User: The target is an immunity protein 63 domain-containing protein from Hymenobacter, possibly just one domain of it, and the binder is a nanobody. How does the starting design sit on it?

Target sequence: MESVMLVSERGDLLAHFQLLIQQKLSDTDVTIQIESGDFVTERGSRTRIYFRYDGSIEDVGWDEMELEFIRHYYSTEPHVYSLNYRGIEFVKEVLTLIANSSEYLIDNDCGTLLPGDEFVQKMQQNPTWYWFDDL

Starting nanobody: QVQLQESGGGLVQAGGSLRLSCAASGSIDISYAMGWYRQAPGKEREQVAGIVGRTVTYYADSVKGRFTISRDNDTVYLQMNSLKPEDTAVYYCAAERLGLRRGGERPGYWGQGTQVTVSS

Co-folded model of the target and the binder:
């Protein structure tokens, strides 16, 4: 299972993400299942994303340079969400839907940390970008 | 392979301006943090400025208000205004990827340096 980290000034976004996915990806193969406040979305039998609220940026594994960048980017305390996924194309699609905004930072756990709108722009400009080639 | 090449250095009188450029070959893009470092004779190398993404900048206190870093995807610039003799140094461009990663570290990349000399 692979991970993407999503950073925001808001700590209440799980329900918002559920609603966006329900509204925009509710065609035949996408499902949502609630798990103790977290949720899972799946497309077919082979792709899924687990959404979890993780809280503070301090325990995620960013070094001091990265923490300074994250703190400087926001004016209030940031919150972290993890997206644990199988199926890179599905998570790219979901990020384009839910996180295409400068209010987010996206870290793909493959050496790319960018504002959400810039991350999505990079995906759109490079549609064959396979994150694991960066490792 | 990433290779970085600085340009725009030279000799300038105090109070003058220079604009440094750093061109990357290879696959540098917006996902690399880029920055400028300098080293004067007999001193440690110090970070002068850095940029993450398109707009998130850092400056050493000694250059705030005088130097401006900016970038196009794979090219980074340093506009140096109100230059002082103490700004005399070799200036190096550097690039590094930010973000969590599995499986090991990636080294930073350094240019060869460009001399800036500020005469009084």
């Amino acid at each position: 299972m692979e991970s993407v980290m999503l950073v925001s000034e808001r700590g209440d976004l799980l329900a918002h993400f559920q609603l966006l996915i329900q509204q925009k990806l509710s065609d035949t193969d996408v499902t949502i299942q609630i798990e103790s406040g977290d949720f899972v979305t799946e497309r077919g039998s082979r792709t899924r994303i687990y959404f979890r609220y993780d809280g503070s940026i301090e325990d995620v594994g960013w070094d001091e340079m990265e923490l300074e960048f994250i703190r400087h980017y926001y004016s209030t305390e940031p919150h972290v969400y993890s997206l644990n996924y199988r199926g890179i194309e599905f998570v790219k699609e979901v990020l384009t839907l839910i996180a295409n905004s400068s209010e987010y930072l996206i870290d793909n756990d493959c050496g790319t940390l960018l504002p959400g709108d810039e991350f999505v722009q990079k995906m759109q400009q490079n549609p064959t970008w396979y994150w694991f080639d960066d490792l | 392979q990433v290779q970085l090449q600085e340009s725009g250095g030279g000799l300038v009188q105090a109070g003058g301006s220079l604009r440094l450029s750093c061109a990357a070959s290879g696959s540098i893009d917006i996902s690399y943090a880029m920055g400028w470092y300098r080293q004067a004779p007999g001193k440690e190398r110090e970070q002068v400025a850095g940029i993450v993404g398109r707009t998130v900048t850092y400056y050493a206190d000694s250059v705030k208000g005088r130097f401006t870093i900016s970038r196009d995807n794979d090219t980074v610039y340093l506009q140096m205004n109100s230059l002082k003799p103490e700004d005399t140094a070799v200036y190096y461009c550097a690039a590094e990827r930010l973000g969590l990663r599995r499986g090991g570290e990636r080294p930073g990349y350094w240019g060869q340096g460009t001399q800036v000399t500020v005469s009084s």

Advisor: All structures and binding effects here are computational predictions, with no experiments behind them. Numbering runs sequentially along each chain, without an antibody scheme.

The binder's CDR3 runs from R97 to R102 across the target, making backbone hydrogen bonds with target residues C110, G111 and L113. In CDR2, V52 and V56 rest on the target's helical F69, and R54 pairs with its E118. In CDR1, D29 forms a salt bridge with target K122.

User: The first round is D29Q+L98H+R102V. Binder D29 pairs with K122, L98 lies against M65 and E66, and R102 pairs with E2. What happens?

Advisor: The variant comes out behind in the prediction, with no reliable placement on the target. It removes charged partners and makes a hydrophobic side chain polar, so any of the substitutions could be responsible.

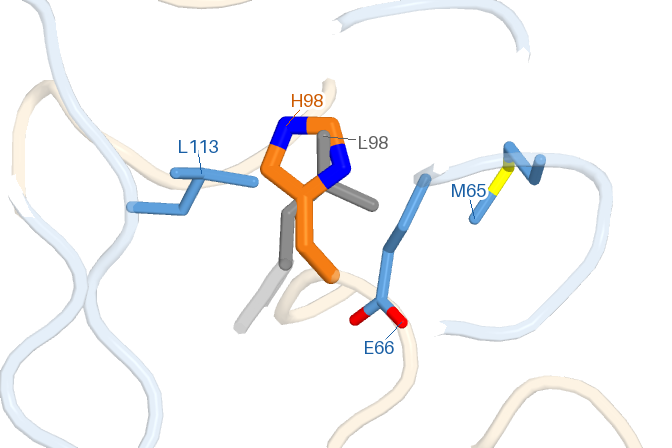
L98H near target M65, E66 and L113, with the variant overlaid on the earlier pose; in close-ups the old side chain is gray, the new one orange and target residues blue. Dashes in these pictures mark polar contacts in a single prediction; some don't hold up in repeat predictions, and the text doesn't count them.

User: What about R97S? That arginine forms a salt bridge with target D134 and hydrogen bonds with T112 and the G111 backbone.

Advisor: Predicted affinity is much higher, and this becomes the current lead. Serine keeps only the G111 bond, but other contacts appear: binder S31 bonds to target K122, T57's backbone bonds to H72, and E96 touches M65. A smaller residue may let the nanobody settle more closely, outweighing the lost salt bridge.

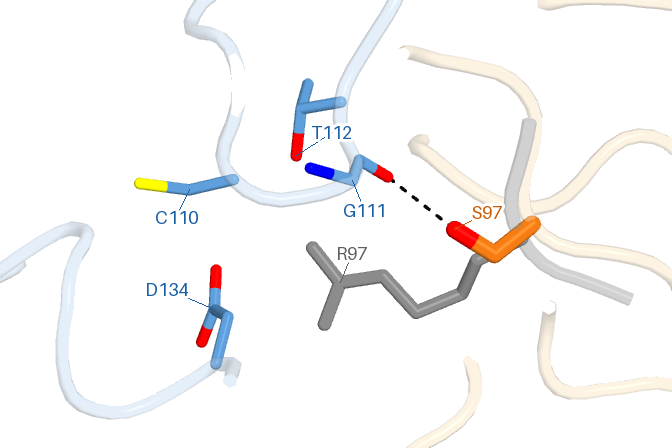
R97S beside target C110, G111, T112 and D134.

User: With S97 in place, how does G53L fare? This CDR2 glycine only grazes target L114 and E118.

Advisor: It is predicted to weaken binding greatly, and no dependable pose emerges. Leucine may not fit, or the loop may need a backbone shape that glycine adopts more easily.

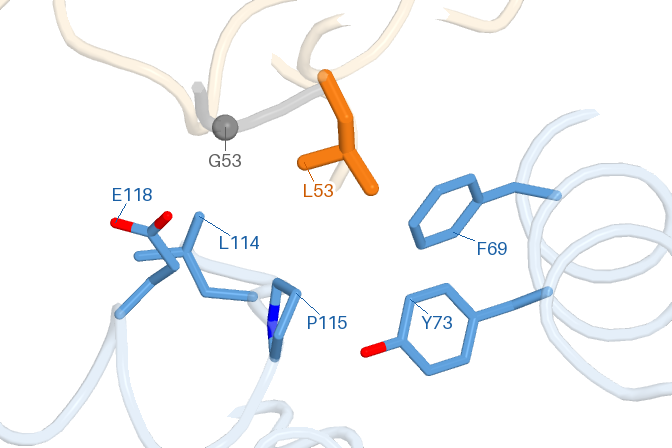
G53L among target F69, Y73, L114, P115 and E118.

User: Nearby, binder T55 just brushes target E118. What does T55H do?

Advisor: It is predicted to be harmless, with no real gain, so the current lead stays. Histidine touches E118 just as lightly, suggesting that this position has room but contributes little here.

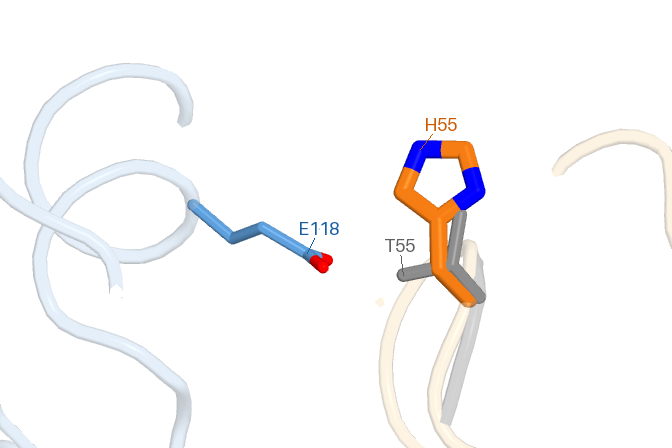
T55H next to target E118.

User: In the current lead, L98 nestles against target M65, F69 and L113, and its backbone bonds to L113. And L98F?

Advisor: That comes out far behind in the prediction, without a trustworthy pose. An aromatic ring is chemically reasonable for this hydrophobic patch, so the difficulty may be fitting its shape into this version of the interface.

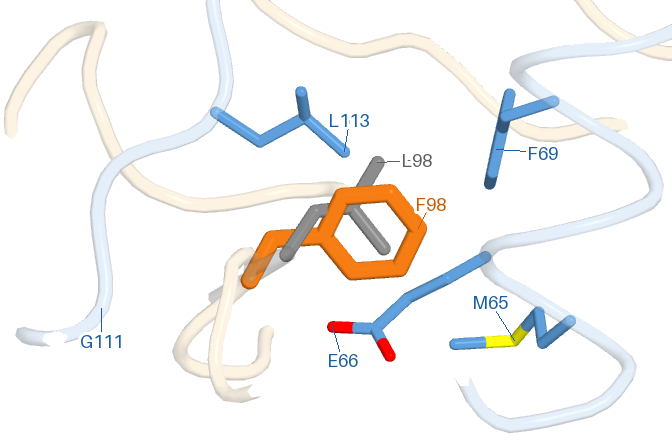
L98F with target M65, E66, F69, G111 and L113.

User: Binder L100 contacts target M5, G61, W62, D107 and D109, while its backbone bonds to D107, C110 and G111. How does L100V compare?

Advisor: Predicted affinity is far lower. Valine keeps the backbone bonds and most of the packing, but no longer reaches G61. Leucine's extra length probably fills the site better, although the visible change is small for so large an effect.

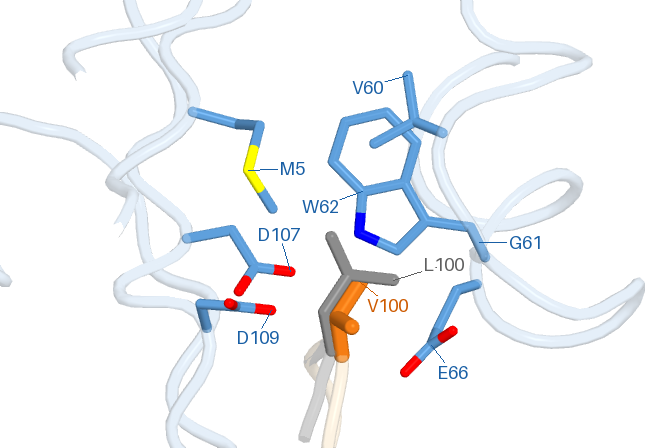
L100V among target M5, V60, G61, W62, E66, D107 and D109.

User: Next is D29F+R54H+R101W. D29 pairs with target K122, R54 now has a backbone hydrogen bond to E118, and R101 lies on G111 and bonds to D134's backbone.

Advisor: Together they are predicted to be very harmful, and the complex cannot be placed with confidence. Each swaps a charged residue for a ring, which could cost polar contacts or cause crowding, but their effects cannot be separated.

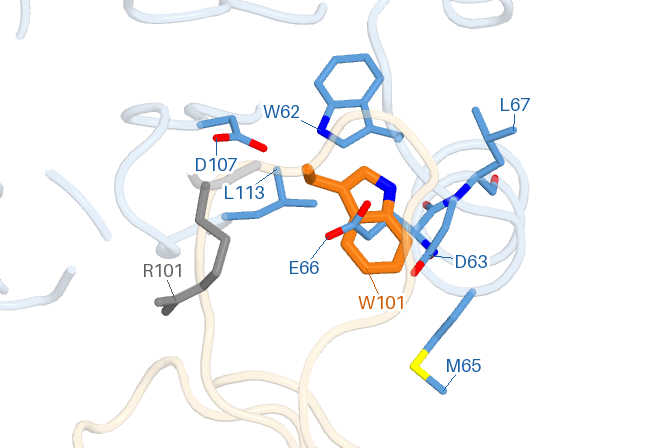
R101W, overlaid on the earlier pose, with target W62, D63, M65, E66, L67, D107 and L113.

User: What if L100G takes away the side chain that sits against target G61 and W62?

Advisor: The prediction puts it far behind, with no convincing pose. Glycine could still make the backbone bonds, but it would leave the site empty and loosen the loop. Like valine, it suggests that side-chain volume matters here.

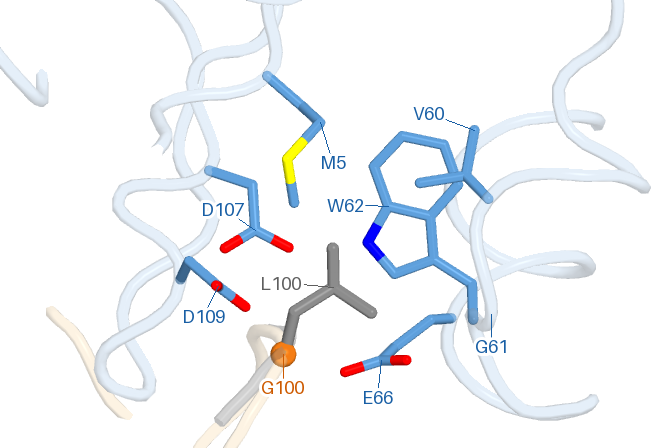
L100G with target M5, V60, G61, W62, E66, D107 and D109.

User: Now R54S+T55H+L98F. Binder R54 bonds to target E118 through its backbone, T55 skims E118, and L98 sits on M65, F69 and L113.

Advisor: This combination is predicted to strengthen binding and becomes the current lead. S54 keeps the backbone bond to E118 and adds a side-chain bond, while H55 remains a glancing contact. F98 lies against E66, F69 and L113, retaining the L113 backbone bond. Binder R101 gains contact with target L135, and R102 with D109, while the T57–H72, E96–M65 and L100–M5 contacts disappear.

Alone, L98F is predicted to be very harmful and T55H neutral. The CDR2 changes may let the nanobody sit in a way that accommodates the ring, but R54S is not tried alone, so the credit belongs to the set.

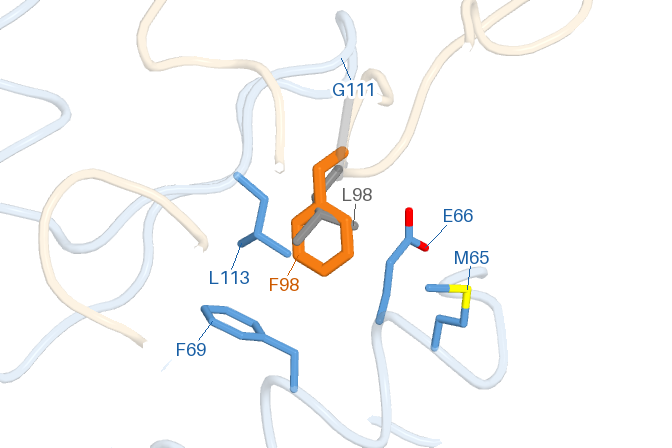
L98F beside target M65, E66, F69, G111 and L113.

User: Carrying those three forward, what does D29W do at the salt bridge with target K122?

Advisor: Predicted affinity falls sharply, and the pose becomes uncertain. Tryptophan cannot match lysine's positive charge and is much bulkier than aspartate. This single substitution supports a role for the charge pair, though size could also matter.

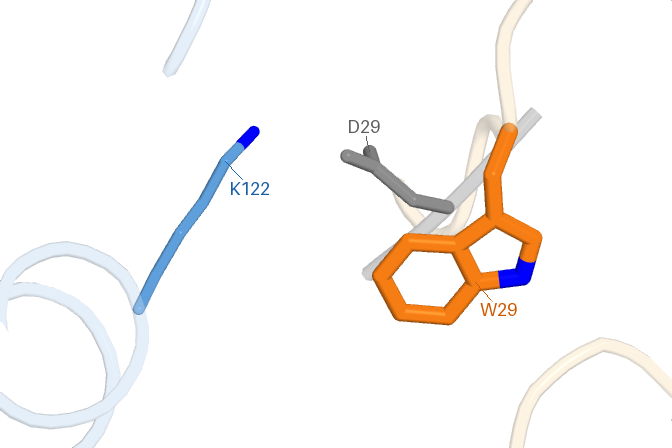
D29W, overlaid on the earlier pose, beside target K122.

User: How about H55T+F98L+L100G? H55 is lightly against target E118, F98 rests on E66, F69 and L113, and L100 sits by G61 and W62.

Advisor: It lands far behind in the prediction and lacks a reliable pose. L100G has a similar effect alone in the earlier design, so it may be enough to explain this. Little can be concluded about the two reversions.

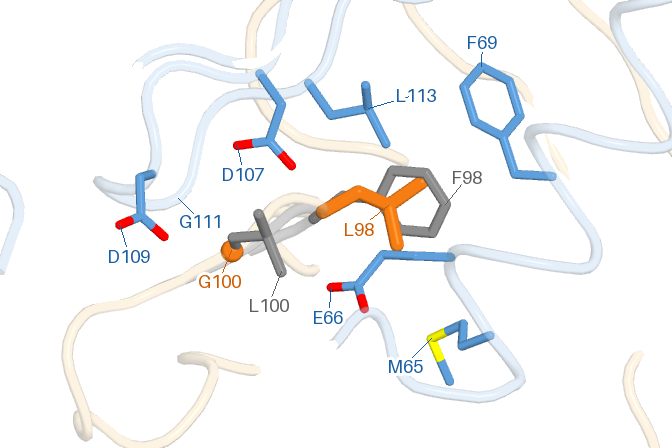
L100G and F98L with target M65, E66, F69, D107, D109, G111 and L113.

User: Binder G99 makes a backbone hydrogen bond to target E66. What is the result of G99S?

Advisor: It is predicted to weaken binding substantially. The nanobody shifts, and the backbone at 99 bonds to target S3 instead. R102 gains a backbone bond to D109, but S97 loses its bond to G111, F98 loses its bond to L113, and L100 leaves G61. Even a small side chain seems to disturb how this loop seats.

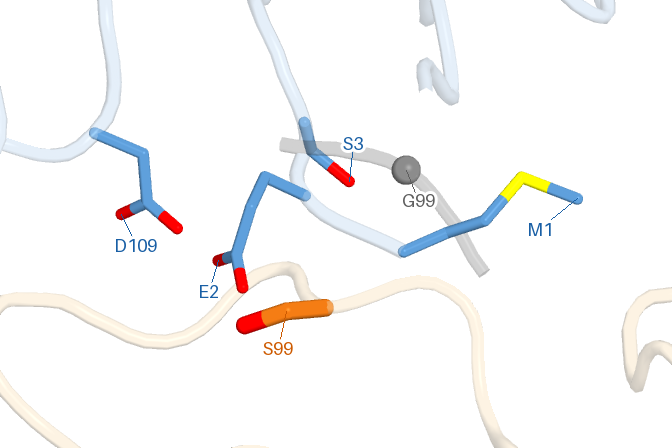
G99S near target M1, E2, S3 and D109, with the old binder overlaid on the new pose.

User: Consider D29H+S54F+R102Y. D29 pairs with target K122, S54 bonds to E118, and R102 pairs with E2 while touching D109 and F132.

Advisor: Predicted affinity is much lower, with no credible placement. Rings replace residues that make salt bridges or side-chain hydrogen bonds, which plausibly hurts, but no single substitution can be blamed.

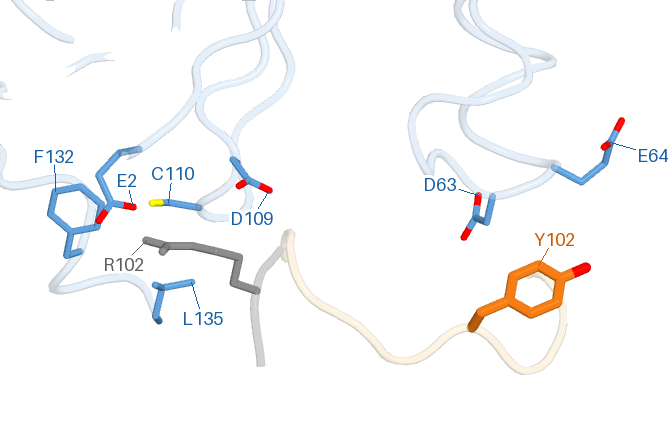
R102Y, overlaid on the earlier pose, with target E2, D63, E64, D109, C110, F132 and L135.

User: And S31G+G53R+S97L? Binder S31 bonds to target T112 and K122, G53 grazes L114 and E118, and S97 bonds to the G111 backbone.

Advisor: The set is predicted to be strongly harmful, and its pose is unresolved. It removes the hydroxyl at 31 and adds bulk at 53 and 97. That fits the earlier preference for small residues at those two positions, without isolating a cause.

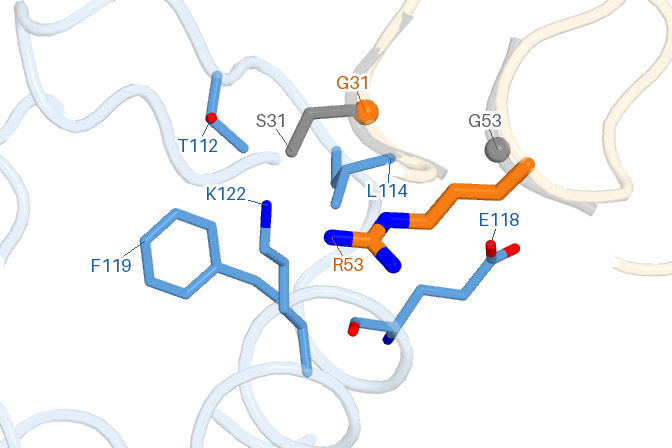
S31G and G53R, overlaid on the earlier pose, with target T112, L114, E118, F119 and K122.

User: G104 in CDR3 has no consistent contact with the target. What does G104L do?

Advisor: It comes out ahead in the prediction and becomes the current lead. The new leucine lies against L135, the target's C-terminal residue. Binder R101 also picks up contact with G111, and R102 gains a backbone bond to D109. The likely benefit is added hydrophobic contact that leaves the central loop interactions intact.

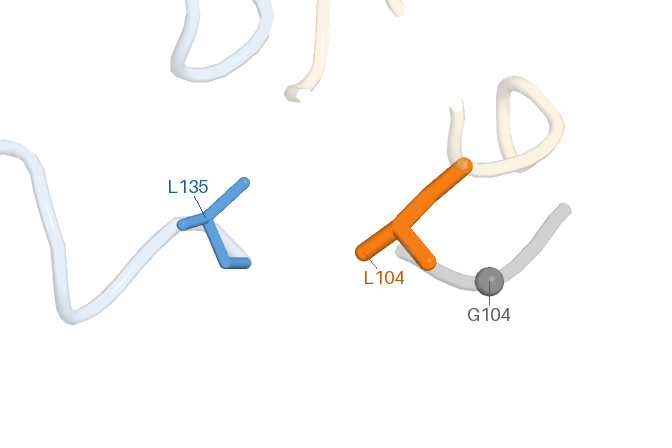
G104L beside target L135.

User: With L104 retained, how does G99S fare at the backbone contact with target E66?

Advisor: Again it is predicted to weaken binding greatly, this time with no dependable pose. Seeing this in two backgrounds strengthens the inference that the loop needs glycine's small size or backbone freedom.

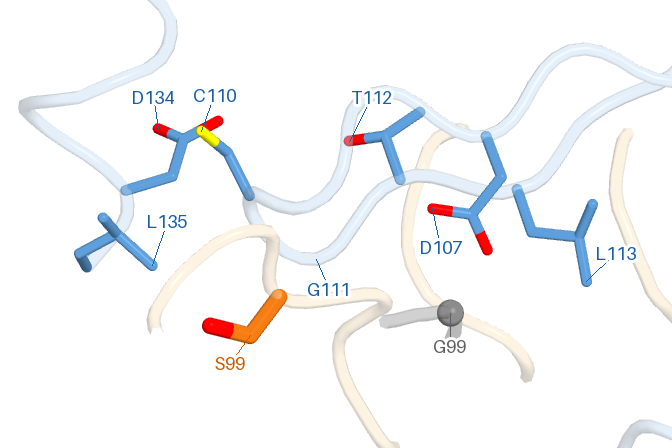
G99S, overlaid on the earlier pose, with target D107, C110, G111, T112, L113, D134 and L135.

User: What about R101Q? The arginine lies along target G111 and L135 and hydrogen bonds to D134's backbone.

Advisor: It comes out far behind in the prediction, and its placement is uncertain. Glutamine can donate hydrogen bonds, but it is shorter and uncharged. Arginine's reach, or its positive charge near this acidic surface, is probably what is missed.

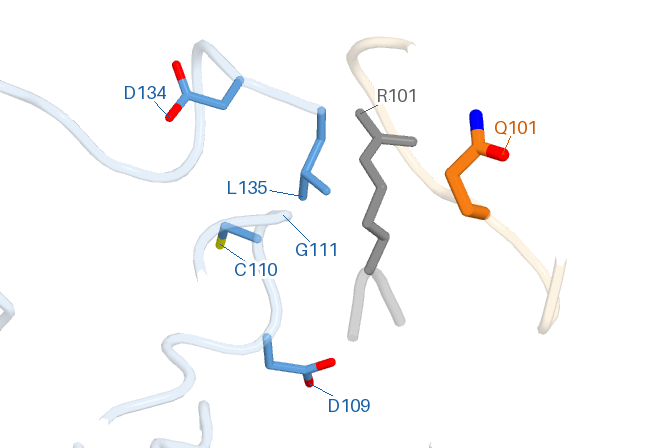
R101Q, overlaid on the earlier pose, with target D109, C110, G111, D134 and L135.

User: Which design is best overall?

Advisor: The one carrying R54S+T55H+R97S+L98F+G104L. Its predicted affinity is far higher than the starting design's, and its interface is modelled with confidence. In it, binder H55 also hydrogen bonds to target E118, and R106 forms salt bridges with D63 and E66.

Final nanobody: QVQLQESGGGLVQAGGSLRLSCAASGSIDISYAMGWYRQAPGKEREQVAGIVGSHVTYYADSVKGRFTISRDNDTVYLQMNSLKPEDTAVYYCAAESFGLRRGLERPGYWGQGTQVTVSS

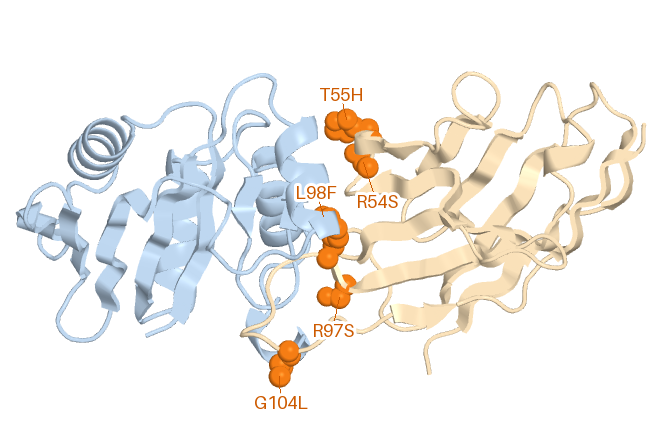
The whole final complex, with the target pale blue, the binder pale orange and side chains that differ from the start as orange spheres.

User: So what does this target want from a binder?

Advisor: The predictions favor a CDR3 whose backbone bonds to the target's stretch from D107 to L113. On the binder, that goes with a small serine at 97, glycine at 99 and leucine at 100, reaching target G61 and W62. Position 98 suits a hydrophobic residue against target F69 and L113, with phenylalanine favored only alongside S54 and H55. Leucine at 104 adds contact with target L135.

Around that core, they favor aspartate at 29 facing target K122, arginine at 101 near D134, and glycine at 53. Polar residues at 31 and 54 and arginine at 102 also make useful-looking contacts, but are changed only in combinations.

The things to avoid are added bulk at 53 or 99, a shorter side chain at 100, and loss of the charged residues at 29 or 101. Yet a salt bridge is not always worth keeping, as the large predicted gain from R97S shows.